# Nanobody design against ribosomal protein uS8

Target, bacterial small ribosomal subunit protein uS8: MSVTDPISDAITKIRNACAAEHKTVMVHHSNLVEALVKILAEENFINSYELIDRDTEKKIYRKQIYINLRYTNSGEPVMKNIQRVSRPGLRNYVNANNIPSVYNNTGCAIISTNRGVMVDRDARKNNIGGEYICKVWEREALCQELVNFL

Starting nanobody (numbered sequentially, not by an antibody scheme): EVQLVESGGRLVRTGGSLRLSCAASGYDFSYYTMGWFRQAPGKEREVVAAIFGVSGYTWYADSVKGRFTISRDNAKNTVYLQMNSLKPEDTAVYYCARLSPGSYNSPSVSSAEYWGQGTQVTVSS

Structure prediction before any mutation:
């Protein structure tokens, strides 16, 4: 593999851990991955996260992020899917006028702006564009009256 | 509101053992890193040990490594500090704290968001 994409690597690990119904997952740290994980916590897609620095005595040679994954009462992941949008080989930028919506009601787009990484809602509020990093959505509550059991 | 209540501090002889407890309430205990700190008379408060909520990672100050063990019981919302081979220099007020999210391989007083009231440990010669 000749192209490294830490965001894609982290997204894949998180998605796979949710599919395997693991309680936690470890991803390697970068500033952008940390910013993504912080947003996932703030938007309640995950329960919590912890940063663990290098500790050679415990054979931890790279800074890590440990994530406590969130599940519904039925055992399904709250984060139904998370999908990389902008990639190193094909960047995707949006301006303040066309900030994307993700399912209009159940997800968010994560935008890297010159004022920090933020969700689509905040990018619109600040009238600022940036790189469309990824989109994430929860197991959707149906918009219909059936939401009370699903 | 976050509340942390330490207990178990008392007078012990050099070489003795003591277990401190910290009962936590007002938050989702299992998600947060907890720490033990101490402050000896005339000295600045210093970190003793920390235990992570998600990873279970433990950290110890060099001065207590091998003698002290931090643990937690998430069902009881309680963090413990088992202190063995106590020395007079371990005499201090011991504080329980909830630590902010961040890198904790070397936690510090600035990492603590909430403090307990403290419990006195005195080690006699």
């Amino acid at each position: 593999m000749s192209v490294t994409d830490p965001i894609s690597d982290a997204i894949t690990k998180i998605r796979n851990a949710c599919a395997a119904e693991h309680k936690t997952v470890m991803v390697h740290h970068s500033n952008l991955v940390e910013a993504l994980v912080k947003i996932l916590a703030e938007e309640n897609f995950i329960n919590s996260y912890e940063l663990i620095d290098r500790d050679t005595e415990k054979k931890i040679y790279r800074k890590q992020i440990y994530i406590n994954l969130r599940y519904t009462n039925s055992g399904e992941p709250v984060m139904k899917n998370i999908q990389r949008v902008s990639r190193p080989g094909l960047r995707n930028y949006v301006n303040a006028n066309n900030i994307p919506s993700v399912y209009n009601n159940t997800g968010c787009a994560i935008i890297s702006t010159n004022r920090g990484v933020m969700v689509d809602r905040d990018a619109r509020k600040n009238n600022i564009g940036g790189e469309y990093i990824c989109k994430v959505w929860e197991r959707e509550a149906l918009c219909q009256e059936l939401v009370n059991f699903l | 509101e976050v509340q942390l209540v330490e207990s178990g501090g008392r007078l012990v002889r050099t070489g003795g053992s003591l277990r401190l407890s910290c009962a936590a309430s007002g938050y989702d205990f299992s998600y947060y890193t907890m720490g033990w700190f101490r402050q000896a008379p005339g000295k600045e408060r210093e970190v003793v040990a920390a235990i992570f909520g998600v990873s279970g990672y433990t950290w110890y100050a060099d001065s207590v490594k091998g003698r002290f063990t931090i643990s937690r019981d998430n069902a009881k919302n309680t963090v413990y500090l088992q202190m063995n081979s106590l020395k007079p220099e371990d005499t201090a007020v011991y504080y329980c704290a909830r630590l902010s999210p961040g890198s904790y391989n070397s936690p510090s007083v600035s990492s603590a968001e909430y403090w307990g009231q403290g419990t006195q440990v005195t080690v006699s010669s």

All structures and binding outcomes here are predictions drawn from modeled interfaces, not measurements.

## Trial 1

F52Y+V54K+Y57D is predicted to be strongly deleterious, so the starting design remains the reference. In the reference, binder Phe52, Val54 and Tyr57 cover a target patch that includes Glu50, Ile52 and Tyr66. The variant cannot be placed reliably, and no single change can be blamed.

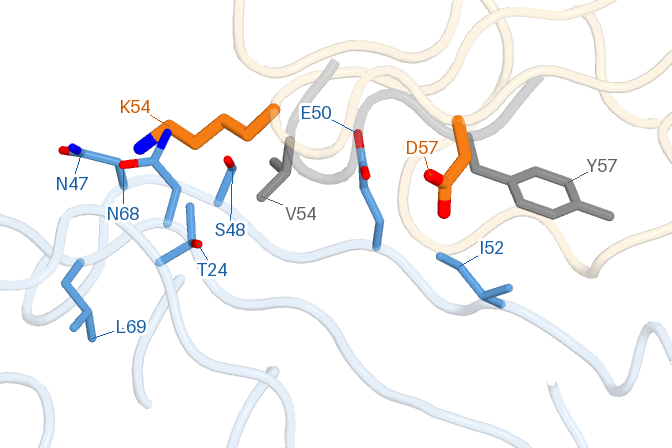
V54K and Y57D overlaid on the reference pose near target Glu50, Ile52 and Asn68, with old side chains gray, new ones orange and target residues blue. In every panel, a dashed line is a polar contact in that particular model; the text follows the consensus of the predictions, so the two can differ.

## Trial 2

G53H is expected to reduce affinity. The backbone of binder Gly53 hydrogen-bonds to target Glu50. A bulky ring may be awkward in this part of CDR2, though the variant's pose is too uncertain to confirm it.

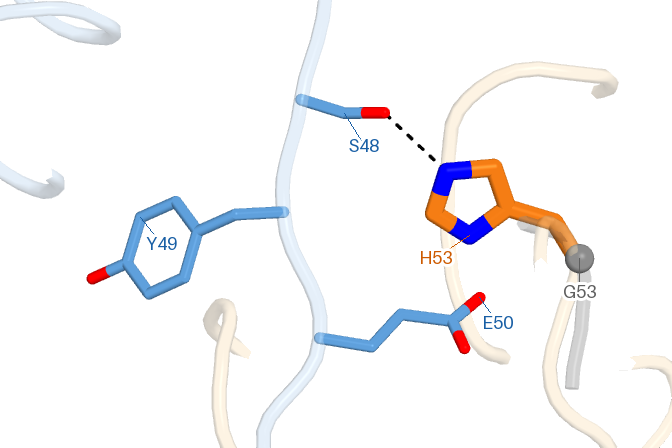
G53H beside target Ser48, Tyr49 and Glu50.

## Trial 3

With Y57E, the nanobody is much less likely to bind, by the model. Binder Tyr57 lies against target Ile52, Asp55, Lys58 and Ile60 and hydrogen-bonds to Asp55. No dependable pose emerges, but glutamate plausibly gives up the ring's packing while bringing a like charge toward Asp55.

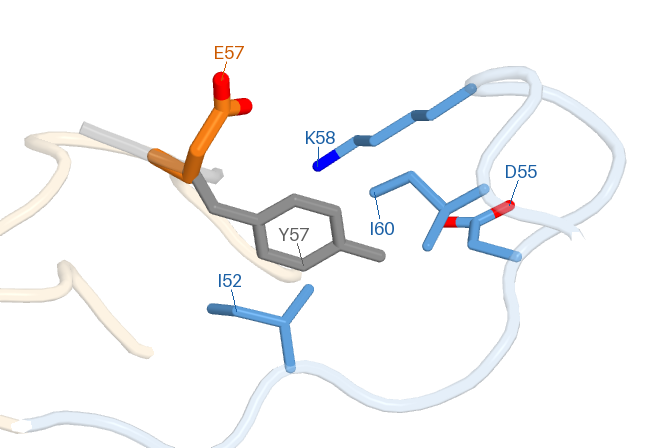
Y57E among target Ile52, Asp55, Lys58 and Ile60.

## Trial 4

T33G+G53P+Y104R is expected to enhance affinity greatly and becomes the reference. Where binder Tyr104 only grazes target Leu51, Arg104 packs against it and forms salt bridges with target Glu34 and Asp53, despite the nearby positive charge of target Lys63. Binder Asn105 also gains a backbone hydrogen bond with Leu51.

Binder Gly33 has no stable target contact, Pro53 loses glycine's bond to target Glu50, and Phe52 leaves target Ile52. Arginine looks the likeliest contributor, although this trial does not separate the changes.

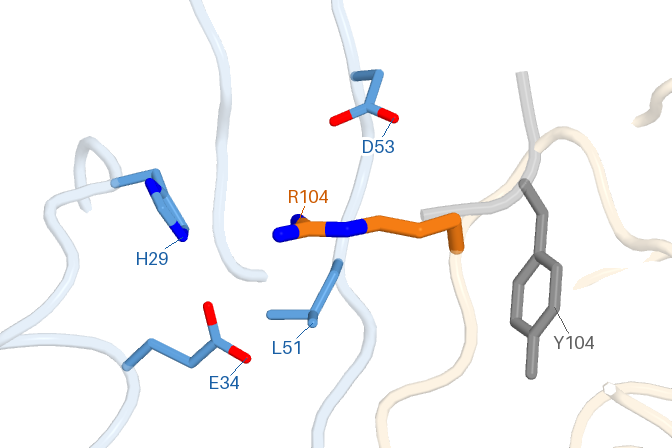
Y104R with target His29, Glu34, Leu51 and Asp53.

## Trial 5

S100P is predicted to be beneficial and is carried into the reference. Neither serine nor proline makes a lasting target contact here, but binder Ser103 gains a backbone-to-backbone hydrogen bond with target Leu51. Proline restricts backbone rotation, so it may hold CDR3 in a shape that pairs with the target strand.

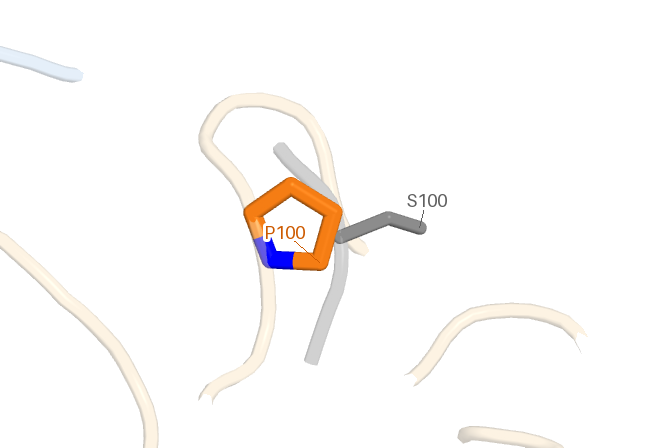
S100P, with no target residue near enough to be drawn.

## Trial 6

S55D is expected to reduce affinity sharply. Binder Ser55 hydrogen-bonds to target Glu50 through both backbone and hydroxyl, and rests against target Ile52 and Tyr66. Aspartate would replace a donor with a larger, negative group facing a carboxylate, a plausible penalty, although the variant's placement is unresolved.

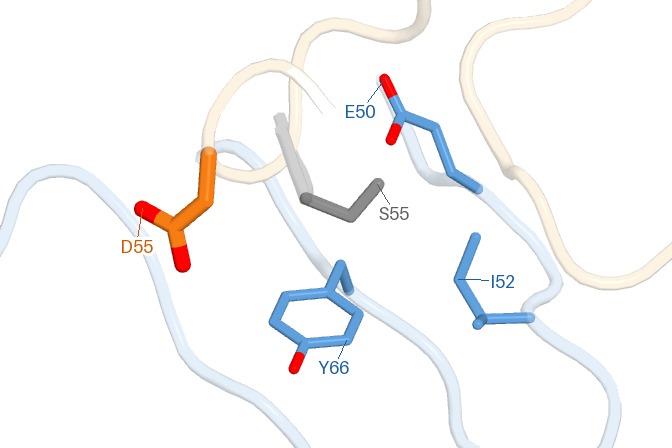
S55D overlaid on the reference pose, near target Glu50, Ile52 and Tyr66.

## Trial 7

The reversion R104Y is predicted to be highly deleterious. Tyrosine cannot reproduce arginine's salt bridges to target Glu34 and Asp53, and the model finds no trustworthy pose. Because this change stands alone, it shows that the reference depends on binder Arg104, probably for its charge and reach.

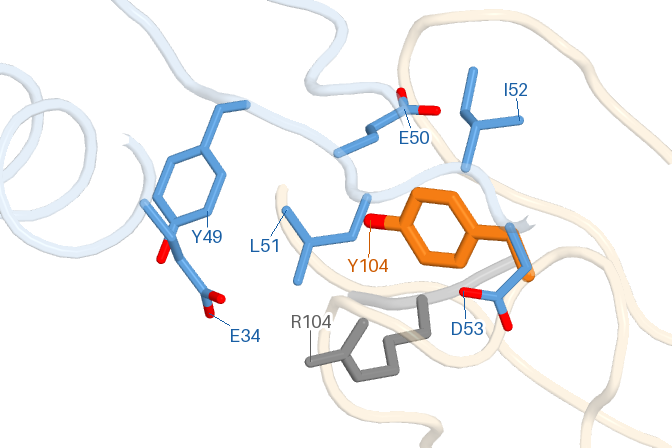
R104Y near target Glu34, Leu51 and Asp53.

## Trial 8

Y31I+P101M+N105R makes binding much less likely, by the model. Binder Ile31 only brushes the target, whereas Tyr31 packs against target Asn47 and bonds through its backbone to Ser48. Binder Met101 contacts target Ser48 as well as Tyr49.

Binder Arg105 gains a salt bridge with target Glu50 but loses asparagine's backbone pairing with Leu51 and its contacts with Asp53. Binder Val54 and Ser55 also lose some packing. The new salt bridge apparently cannot offset these combined losses.

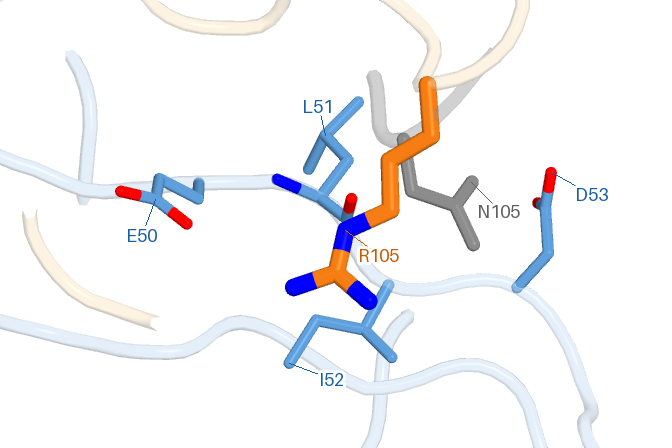
N105R alongside target Glu50, Leu51, Ile52 and Asp53.

## Trial 9

Y31N is predicted to be deleterious. Binder Asn31 hydrogen-bonds to target Asn68, but the packing against target Asn47 and the backbone bond to Ser48 disappear. The aromatic ring seems to seat CDR1 better than a small polar side chain does.

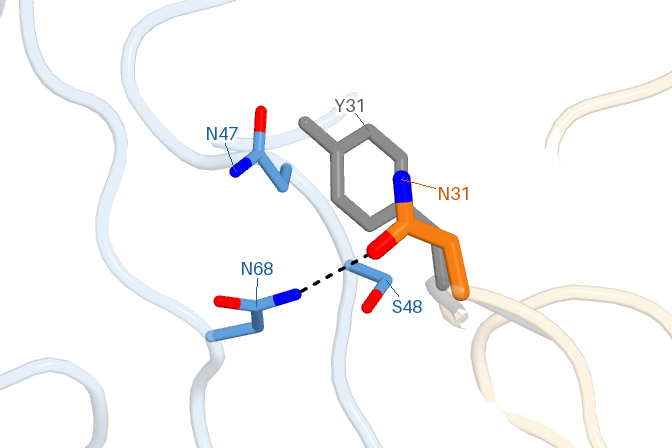
Y31N near target Asn47, Ser48 and Asn68.

## Trial 10

For G102Y, a large reduction in affinity is expected. Binder Gly102 pairs its backbone with that of target Tyr49. Such a close approach may require glycine's small size or flexibility, though the variant yields no reliable structure to check.

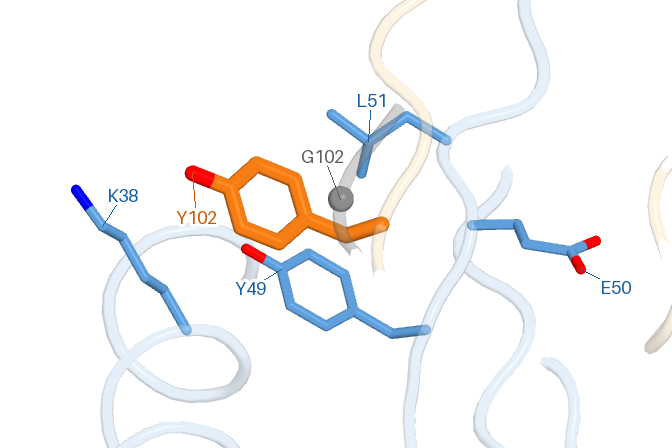
G102Y overlaid on the reference pose, near target Lys38, Tyr49, Glu50 and Leu51.

## Trial 11

S30Q+S55T+P101E is less likely to bind than the reference, by the model. Binder Thr55 keeps the hydrogen bonds to target Glu50 but no longer touches target Ile52. Binder Gln30 loses a faint contact with target Asn68, and binder Glu101 lies against target Ser48 and Tyr49.

Elsewhere in the binder, Tyr31 trades its bond to target Ser48 for packing, while Phe52 and Val54 lose contact with target Glu50 and Ile67, respectively. These scattered losses may add up, but cannot be assigned to one change.

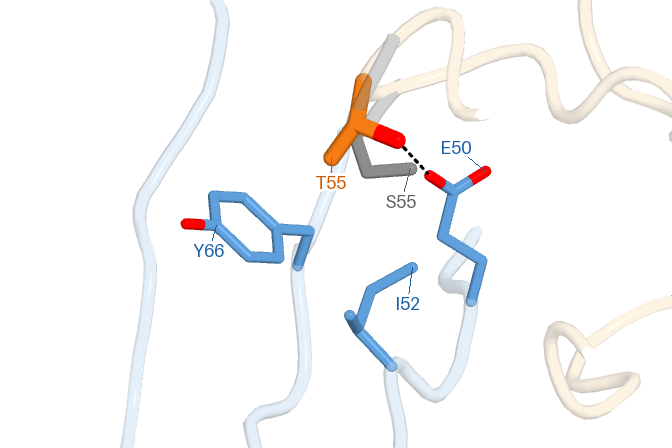
S55T beside target Glu50, Ile52 and Tyr66.

## Trial 12

S55N is predicted to be strongly deleterious, and its pose is uncertain. Asparagine is neutral, so charge repulsion cannot explain both this result and that of S55D. The site beside target Glu50, Ile52 and Tyr66 more likely favors a small side chain bearing a hydroxyl.

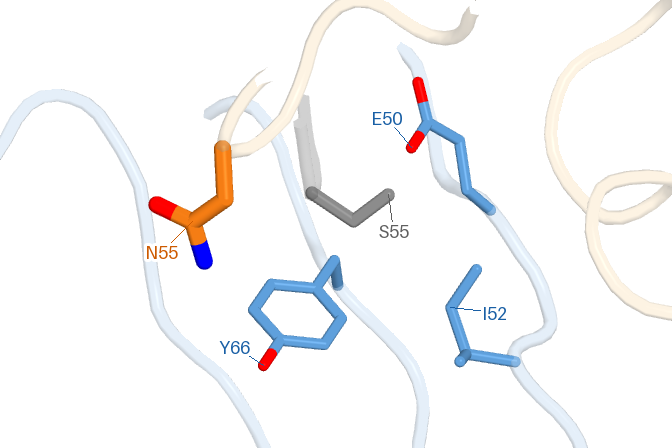
S55N overlaid on the reference pose, with target Glu50, Ile52 and Tyr66.

## Trial 13

V54N+Y57M+T58I is expected to reduce affinity substantially. In the reference, binder Val54 nestles among target Thr24, Glu50, Tyr66, Ile67 and Asn68, while binder Tyr57 and Thr58 hydrogen-bond to target Asp55 and Lys58, respectively. The changes make the valine site polar and remove both hydroxyls. Any of these could matter, and there is no credible pose to distinguish them.

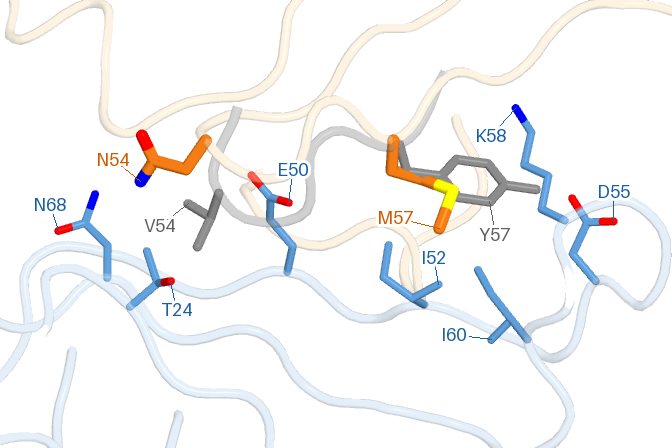
V54N and Y57M overlaid on the reference pose, near target Thr24, Glu50, Ile52 and Asp55.

## Trial 14

By the model, Y31H+V54N+S55I is far less likely to bind. Binder Ile55 lacks the hydroxyl that bonds to target Glu50, and the packing side chains of binder Tyr31 and Val54 are replaced too. The complex is poorly defined, so the cause stays open.

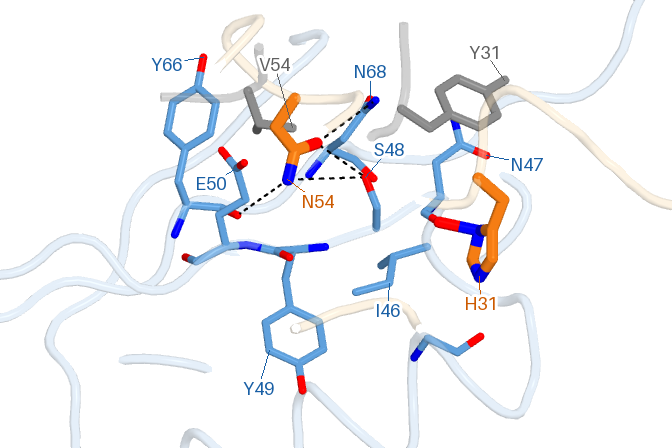
V54N and Y31H near target Asn47, Ser48, Glu50, Tyr66 and Asn68.

## Trial 15

S30N+Y31N+R104Y is predicted to be severely deleterious. Its contacts cannot be read with confidence, but the result agrees with the separate Y31N and R104Y trials, which remove the ring against target Asn47 and the charge facing target Glu34 and Asp53. The effect of S30N is unknown.

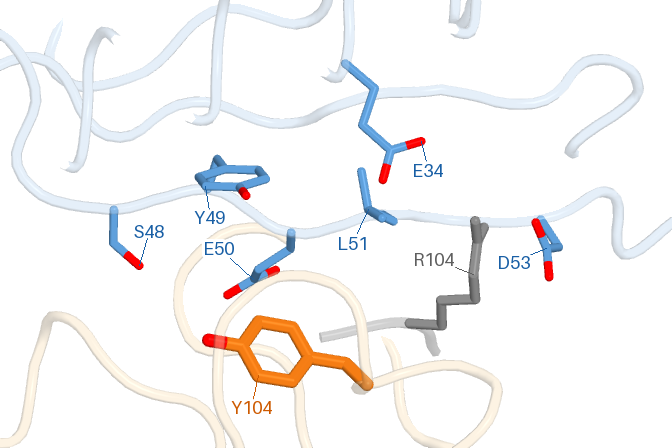
R104Y overlaid on the reference pose, near target Glu34, Leu51 and Asp53.

## Trial 16

Reduced affinity is expected from N105Y. Binder Tyr105 hydrogen-bonds to target His29 and packs against His29, Asp53 and Lys63, while binder Lys65 gains a salt bridge with target Glu57. However, binder positions 103 and 105 lose their backbone bonds with target Leu51, and binder Arg104 loses its bridge to Asp53. The original CDR3 arrangement appears to be worth more than the new contacts.

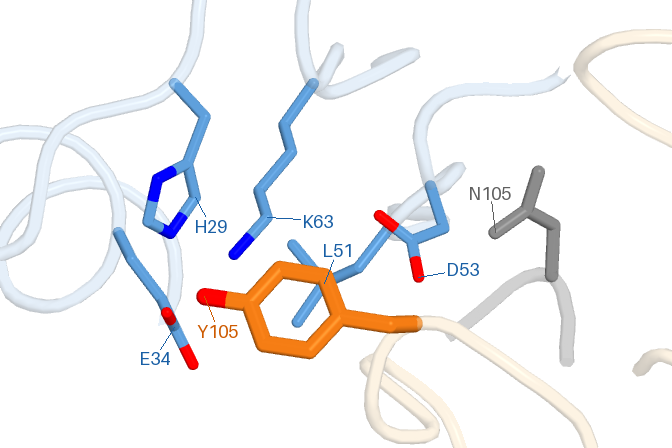
N105Y near target His29, Asp53 and Lys63, with the old binder overlaid on the new pose.

## Trial 17

P53H+T58R+R104Y leaves the nanobody much less likely to bind, by the model. Binder His53 adds hydrogen bonds to target Ser48 and Glu50, and binder Arg58 bonds to target Lys58 through its backbone. Binder Tyr104 rests on target Leu51 and Asp53 without salt bridges, while binder Tyr31 loses its bond to Ser48 and Ser55 its packing against target Ile52. Given trial 7, losing Arg104 probably explains much of the decline.

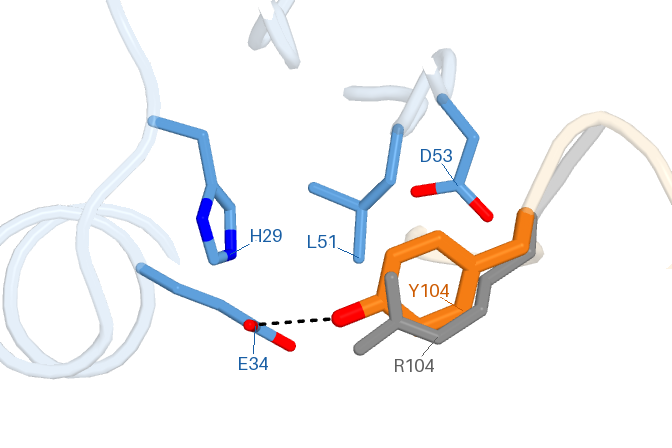
R104Y with target His29, Glu34, Leu51 and Asp53.

## Trial 18

S30I+S55D+Y57N is expected to reduce affinity greatly, and gives no well-defined complex. S55D already carries a large predicted penalty alone, and Y57N also removes the ring that covers target Ile52 and Ile60. The contribution of S30I cannot be separated.

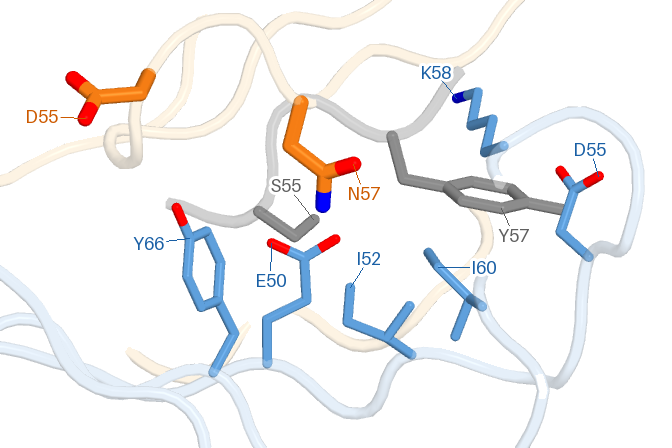
Y57N and S55D near target Glu50, Ile52, Asp55 and Ile60.

## Final design

The best design carries T33G+G53P+S100P+Y104R, from trials 4 and 5. It has a confidently modeled interface and is predicted to be far more likely to bind than the starting nanobody.

Final sequence: EVQLVESGGRLVRTGGSLRLSCAASGYDFSYYGMGWFRQAPGKEREVVAAIFPVSGYTWYADSVKGRFTISRDNAKNTVYLQMNSLKPEDTAVYYCARLPPGSRNSPSVSSAEYWGQGTQVTVSS

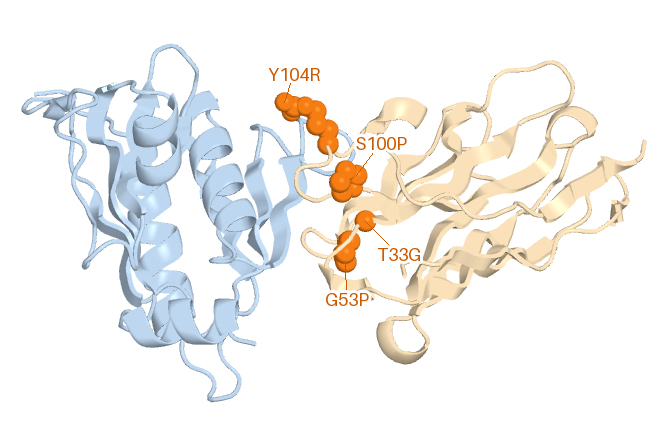
The final complex, with the target pale blue, the binder pale orange and side chains that differ from the start as orange spheres.

## What this target wants from a binder

The predictions favor a CDR3 that pairs with the target strand, through the backbones of binder Gly102 at target Tyr49 and binder Ser103 and Asn105 at target Leu51. Single changes support proline at 100, glycine at 102 and asparagine at 105, together with a long, positive arginine at 104 to meet target Glu34 and Asp53. Binder Gly33 and Pro53 are retained, but their individual value is untested.

In the other loops, the predictions favor a small hydroxyl at binder position 55 for target Glu50, and tyrosines at 31 and 57 for packing around target Asn47 and Ile52. Binder Phe52 and Val54 add nonpolar packing and Thr58 a hydrogen bond, though these are only varied alongside other changes.

The modeled results argue against acidic side chains at binder positions 55 and 57, an amide at 55, and bulky rings at 53, 102 and 105. They also disfavor new side-chain contacts that come at the expense of the backbone pairing or the Arg104 salt bridges.